The site on FliW, a flagellar assembly factor from Bacilli, poses a mixed chemical problem: hydrophobic side chains on its strands and loops lie among lysines and polar groups. A binder has to cover nonpolar surface while compensating any polar group that it takes out of water. The binder here is a nanobody.

Target sequence: MKLRTKHLGEVEVEESAIYTFEQGLPAFEEETSFVLLPFSSDDTFWMLQSMRTPKLALVIADPFVFFPDYRVELTDVVIEQLAIEKEEDVAIFSVLTLQEPFTNTTANLQAPIVLNAAEKKGKQMVGTDTAFKTKHPLFPRDQKQAATEAKGGSSC

Starting nanobody: QVQLQESGGGLVQPGSSLRLSCAASGFTFDEYFMHWVRQAPGKGPEWVSIIADDSDIINYATSVKGRFSISRDNPSKTLYLQMNSLRPEDSAVYYCARDTYPWTPLYFLDLDFQYRGQGTQVTVSS

Computed backbone of the complex, before any changes:
Amino acid sequence: MKLRTKHLGEVEVEESAIYTFEQGLPAFEEETSFVLLPFSSDDTFWMLQSMRTPKLALVIADPFVFFPDYRVELTDVVIEQLAIEKEEDVAIFSVLTLQEPFTNTTANLQAPIVLNAAEKKGKQMVGTDTAFKTKHPLFPRDQKQAATEAKGGSSC
Amino acid sequence: QVQLQESGGGLVQPGSSLRLSCAASGFTFDEYFMHWVRQAPGKGPEWVSIIADDSDIINYATSVKGRFSISRDNPSKTLYLQMNSLRPEDSAVYYCARDTYPWTPLYFLDLDFQYRGQGTQVTVSS
Repeated sequence: MKLRTKHLGEVEVEESAIYTFEQGLPAFEEETSFVLLPFSSDDTFWMLQSMRTPKLALVIADPFVFFPDYRVELTDVVIEQLAIEKEEDVAIFSVLTLQEPFTNTTANLQAPIVLNAAEKKGKQMVGTDTAFKTKHPLFPRDQKQAATEAKGGSSC
Repeated sequence: QVQLQESGGGLVQPGSSLRLSCAASGFTFDEYFMHWVRQAPGKGPEWVSIIADDSDIINYATSVKGRFSISRDNPSKTLYLQMNSLRPEDSAVYYCARDTYPWTPLYFLDLDFQYRGQGTQVTVSS
């Protein structure tokens, strides 16, 4: 089927990429249908695009690529709401806060997007570990600074 | 450079109404989602409301839904918050804030918006 989007124009979507968010998202509770679209060529970044509202989309990423110590414990309520039967059907994403320059972009590790790929259900949940906040840099300052200094030569 | 200036706060009695305004400059106002956020003394920031660039998407925090109304006037580059049936718990500094990107609203916030004004004080006391 075809879908109008504000940023990507008209795109062809597969029904298998459509997820039902029965409670919507926080602040957007009336938005119950989203499609998962590739946002980068290497599957690192994705867009969660509203099926109803062309200008409503979230940029999301696999948090385990960027934060190896990240962990999510699903509550019994979330498991029931998403009808999760197998761990392998679960996909976890972090919502990004895009910044300029992109290297300042942060990830929300406190409230991941949880998908059940088998039942095509999704939810944003709030994790229980207080170590994970809403604003974690994707690119740590030391890593960004070292890369900038190496690329730019010596002169700062 | 992005500039936002809030006004319209004051001291009022419970049940009163106030209308806050936010004058915007230094960016293409009609391309961005806008927010209201508030912060009471000794508390963390609380998201209040969001409005899309052409006002076709509007949402509120549960604590204010049905009492507050967000609006914008794009020709005058002004954002508004009509606050009705004010309660003592609505007392806070209110900030208007610009979203980071026109089509991907800042979500489940880091409520320390990069682009916000200095705020306007609202005090509701008996």

All structures and binding changes are computed predictions, with nothing measured in a laboratory. Numbering runs sequentially along each chain and follows no antibody scheme. Each round makes substitutions in the best design so far.

Q: The binder's D53, in CDR2, forms salt bridges with FliW's K6 and K55. What does D53F do?

A: The design ranks worse and is set aside. No reliable pose is predicted, but losing a negative charge beside these lysines is a plausible cause.

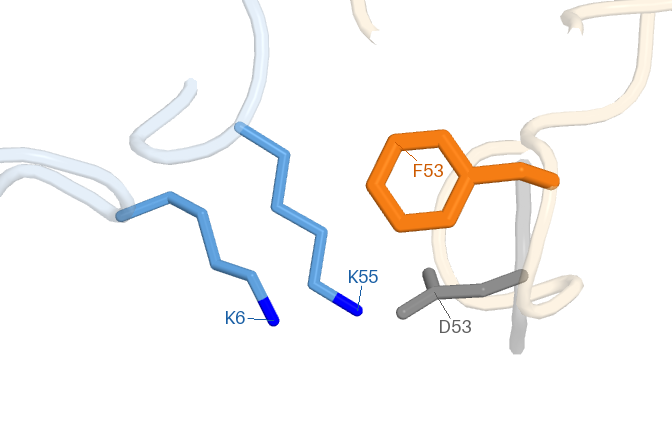
D53F is shown with the old side chain in gray, the new one in orange, and target residues K6 and K55 in blue. Here and below, any dashes link polar atoms that lie close in one sampled model; a bond that most other predictions lack is treated as absent in the text.

Q: In CDR3, Y107 lies against FliW's L25, P26, L58, V95 and Q124, and hydrogen bonds to Q124. How does Y107D fare?

A: Predicted affinity rises, and D107 is carried forward. It touches target V95 and hydrogen bonds to N108 and Q124, while the binder's L106 gains a backbone hydrogen bond with target A57. A short carboxylate probably suits these amide side chains better than a bulky ring does.

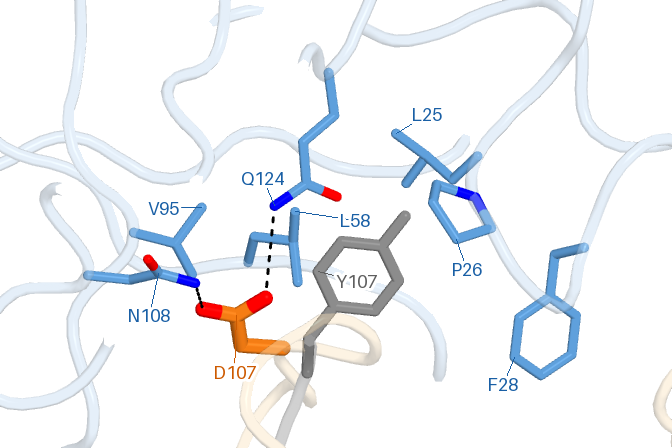
Y107D is shown among target residues including V95, N108 and Q124.

Q: W103, in CDR3, rests on FliW's H7 and hydrogen bonds to it through the backbone. What follows from W103G?

A: The ranking is about the same, so W103 stays. Glycine only grazes target K6, H7 and K55, and the bond between binder L106 and target A57 disappears. Neither that bond nor the indole seems essential.

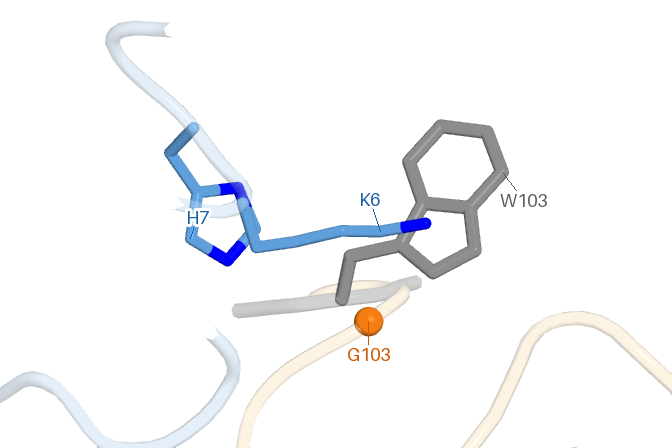
W103G is shown beside target K6 and H7.

Q: Y101, also in CDR3, leans on FliW's L98. What is the effect of Y101F?

A: Predicted affinity is essentially unchanged, and Y101 remains. Phenylalanine keeps the contact with target L98 and also touches E100, suggesting that the tyrosine hydroxyl adds little.

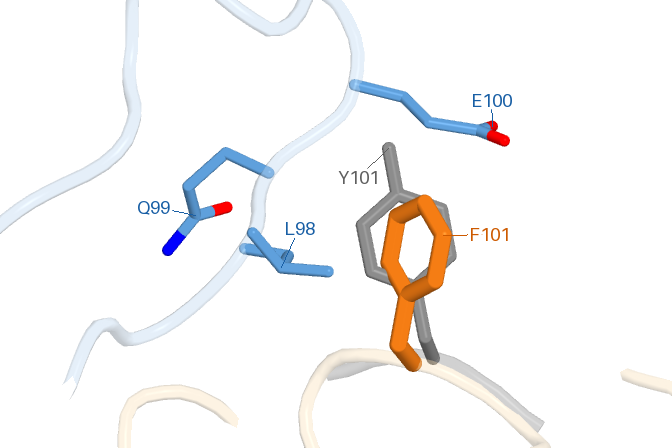
Y101F is shown with target L98, Q99 and E100.

Q: A52, in CDR2, has no consistent contact with FliW. What happens with A52F?

A: The modelled interface improves greatly, and F52 is kept. Its ring settles against target F28 and K55, while the binder's I57 leaves F28 and its T100 gains a hydrogen bond to the backbone of target L98. The ring probably fills space that alanine leaves open, against an aromatic partner and the lysine's hydrocarbon stem.

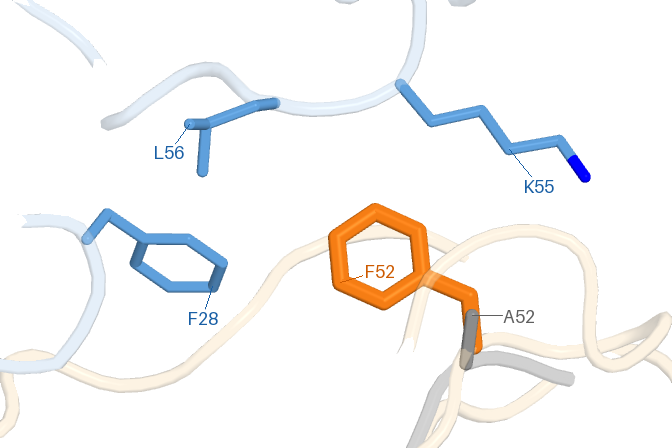
A52F is shown with target F28, K55 and L56.

Q: In CDR3, F108 covers FliW's P26, A27 and F28, while D110 hydrogen bonds to target T134 and forms a salt bridge with K135. How do F108L and D110H fare together?

A: The predicted effect is negative, and neither is kept. L108 loses target P26. H110 hydrogen bonds to target T97 instead of T134, and the K135 salt bridge passes to the binder's D112. Either substitution could be responsible.

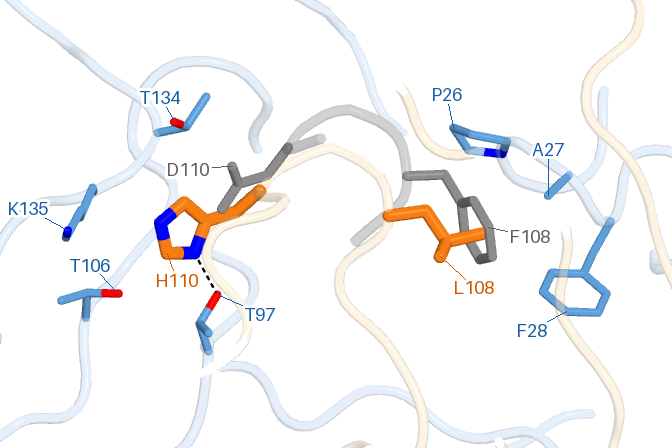
F108L and D110H are shown with target residues including P26, F28, T97, T134 and K135.

Q: The binder's D53 now pairs with FliW's K55. What does D53E, with the same charge on a longer side chain, do?

A: Predicted affinity falls, so D53 stays. Glutamate keeps the salt bridge and also lies against K55, so the contacts do not explain the decline.

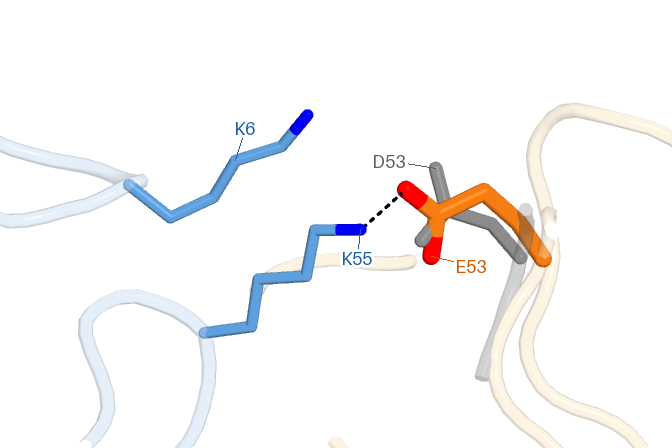
D53E is shown beside target K6 and K55.

Q: The binder's F108 sits on FliW's P26, A27 and F28. What comes of F108P?

A: It ranks worse and is not adopted. Proline contacts target L25 and P26 but leaves A27 and F28, and the binder's T100 loses its contacts with target T97, L98 and Q99. Binder P105 and L106 gain contacts, so proline may shift the loop at a net cost in this sequence.

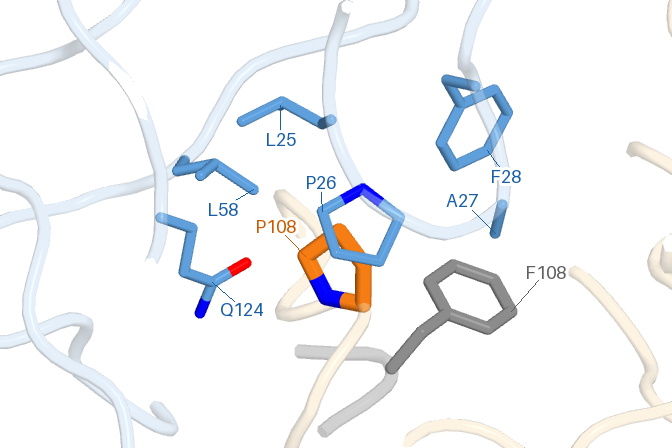
F108P is shown with target residues including L25, P26, A27 and F28.

Q: The binder's F52 presses against FliW's F28 and K55. How does F52S compare?

A: The modelled interface deteriorates sharply, and F52 is retained. Serine makes no lasting contact, and the return of binder I57 to target F28 does not compensate. Like alanine, serine appears too small for this space.

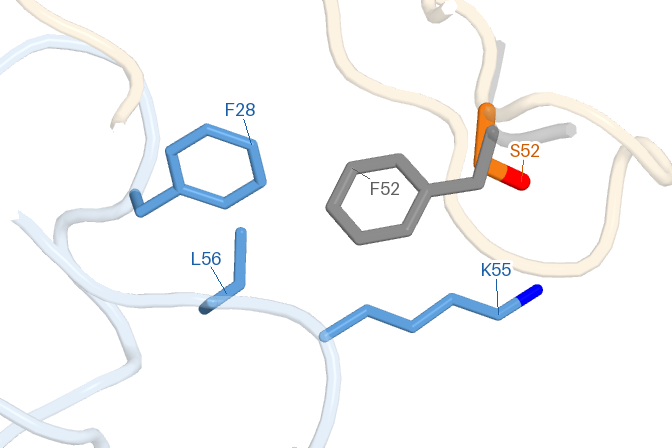
F52S is shown with target F28, K55 and L56.

Q: In CDR3, T104 only brushes FliW's H7 and A57, and F108 lies on target P26, A27 and F28. What do T104L and F108P do together?

A: The pair is expected to enhance affinity, and both are carried forward. L104 nestles against target H7, V59 and L98, while P108 touches target P26 and A27. Since F108P alone ranks worse from the same parent, the gain points to leucine, probably through added hydrophobic burial. Whether leucine needs the proline is untested.

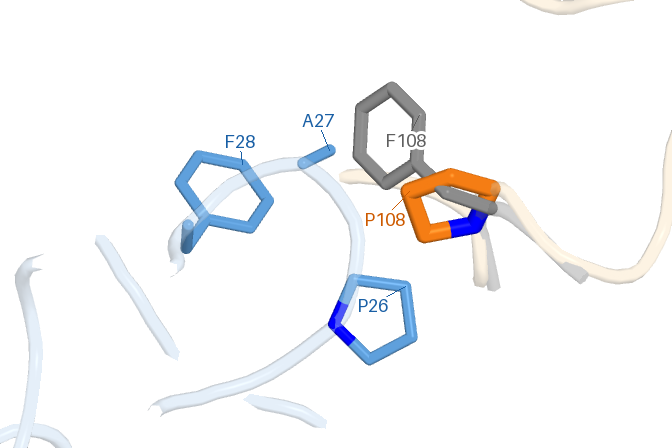
F108P is shown beside target P26, A27 and F28.

Q: The binder's Y101 contacts FliW's L98, and its D112, in CDR3, touches target K135 and makes a backbone hydrogen bond to it. What results from Y101R with D112E?

A: The design ranks far worse, and both are dropped. R101 still touches target L98 and adds a salt bridge with E100, while E112 keeps the aspartate's contacts. Binder T100 loses its hydrogen bond to target L98, but the contacts hardly explain so large a fall, and neither substitution is isolated.

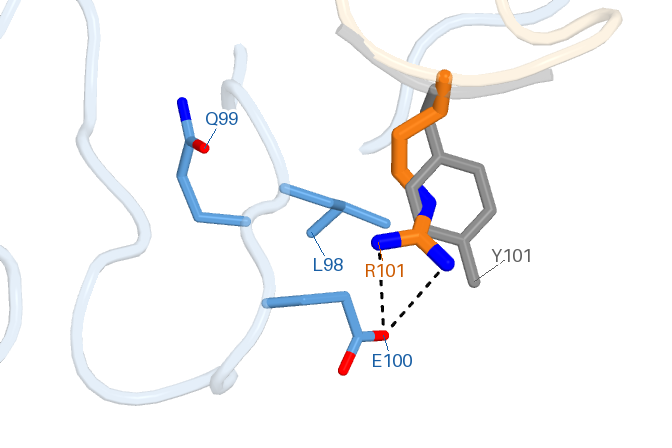
Y101R is shown with target L98, Q99 and E100.

Q: The binder's F52 meets FliW's F28 and K55, while its D110 hydrogen bonds to target T97 and T134 and pairs with K135. What about F52S with D110N?

A: Predicted affinity falls steeply, and neither is kept. S52 scarcely reaches target K55, and N110 keeps the hydrogen bonds but lacks the salt bridge. Given its earlier result, F52S could account for the loss, leaving the effect of D110N unclear.

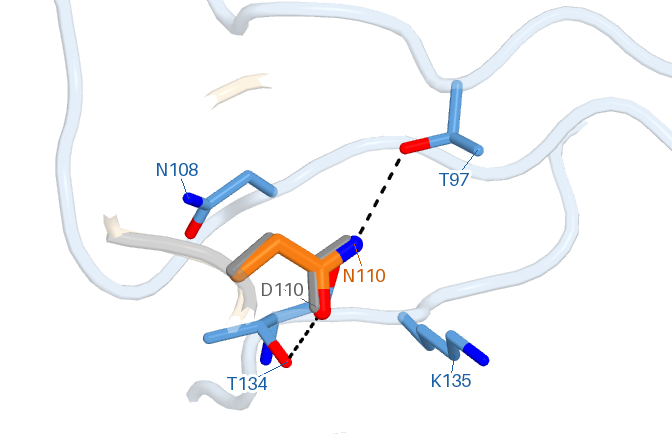
D110N is shown with target T97, N108, T134 and K135.

Q: The binder's F52 contacts FliW's F28 and K55, and its D107 touches target V95 and hydrogen bonds to N108 and Q124. Where does F52S with D107Y rank?

A: It ranks far worse, so the best design so far stands. Serine again only skims target K55. Y107 touches target V95 and Q124 without the hydrogen bonds, and binder L109 loses target A111 and Q124. Earlier single substitutions suggest that both changes contribute.

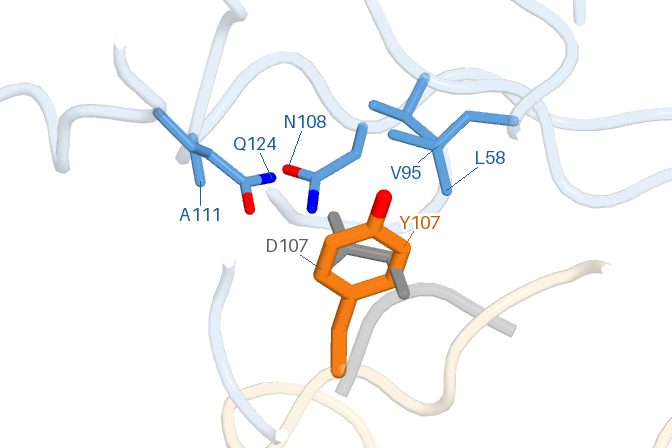
D107Y is shown among target residues including V95, N108, A111 and Q124.

Q: With L104 and P108 in place, the binder's D53 still forms a salt bridge with FliW's K55. How does D53E fare here?

A: It is again expected to reduce affinity, and D53 stays. E53 keeps the salt bridge and rests against K55. The contacts show no loss, though the longer side chain may cost more to hold in position.

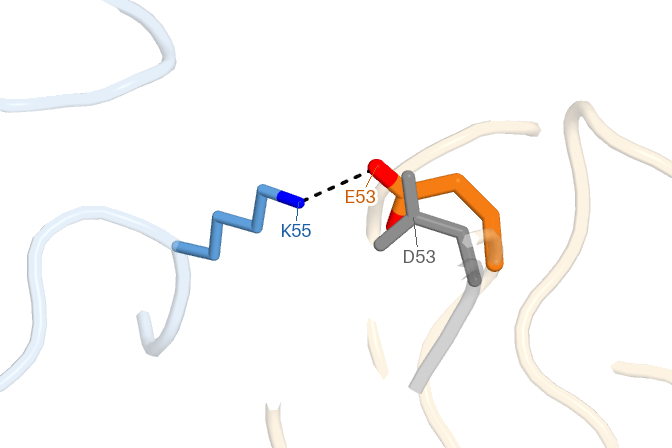
D53E is shown beside target K55.

Q: In CDR2, F52 lies against FliW's F28 and K55, and D56 forms a salt bridge with that lysine. What do F52Y and D56N do?

A: The predicted effect is strongly negative, and both are discarded. The pose is too uncertain to assign contacts. The added hydroxyl may fit poorly, or the lost charge may matter, but this round cannot separate the two.

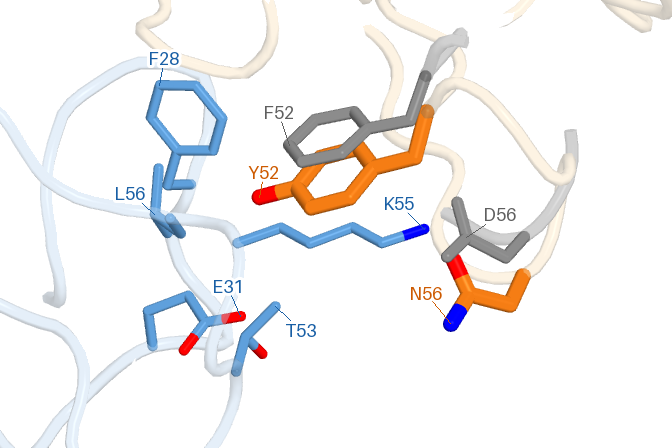
F52Y and D56N are shown with target residues including F28, T53 and K55.

Q: L106, in CDR3, rests on FliW's T97. What is the effect of L106D?

A: The design ranks better, and D106 is kept. Aspartate makes only glancing contact with target L58 and T97. Binder T100 loses its hydrogen bond to target L98, and binder D112 no longer packs against target K135. These contacts do not explain the gain.

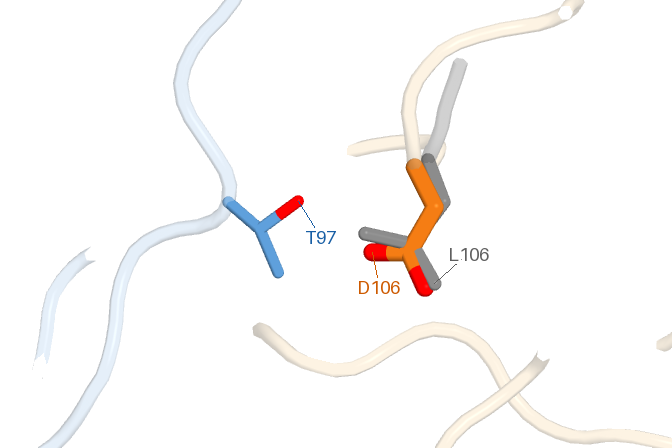
L106D is shown beside target T97.

The best design overall carries A52F, T104L, L106D, Y107D and F108P. It ranks far better than the start, and its interface is predicted with confidence.

Final nanobody: QVQLQESGGGLVQPGSSLRLSCAASGFTFDEYFMHWVRQAPGKGPEWVSIIFDDSDIINYATSVKGRFSISRDNPSKTLYLQMNSLRPEDSAVYYCARDTYPWLPDDPLDLDFQYRGQGTQVTVSS

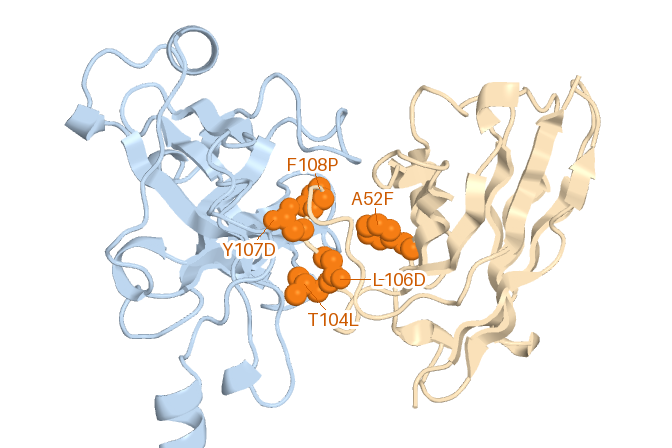
The final complex shows the target in pale blue and the binder in pale orange, with side chains that differ from the start as orange spheres.

In the binder's CDR2, the predictions favor phenylalanine at 52, against target F28 and K55, with D53, D54 and D56 gathered around that lysine. Of these aspartates, only D53 is tested alone, and it outranks both glutamate and phenylalanine.

In CDR3, they favor aspartate at 107 for hydrogen bonds to target N108 and Q124, and leucine at 104 against target H7, V59 and L98. Aspartate also outranks leucine at 106, for unclear reasons. Binder D110 pairs with target K135, although its own contribution is never isolated. Binder position 101 accepts tyrosine or phenylalanine, and 103 tolerates glycine in the design tested.

The predictions argue against a small side chain at binder position 52, proline at 108 without L104, and the combinations F52Y with D56N, F108L with D110H, and Y101R with D112E. As that last pair shows, a new salt bridge to FliW does not guarantee higher predicted affinity.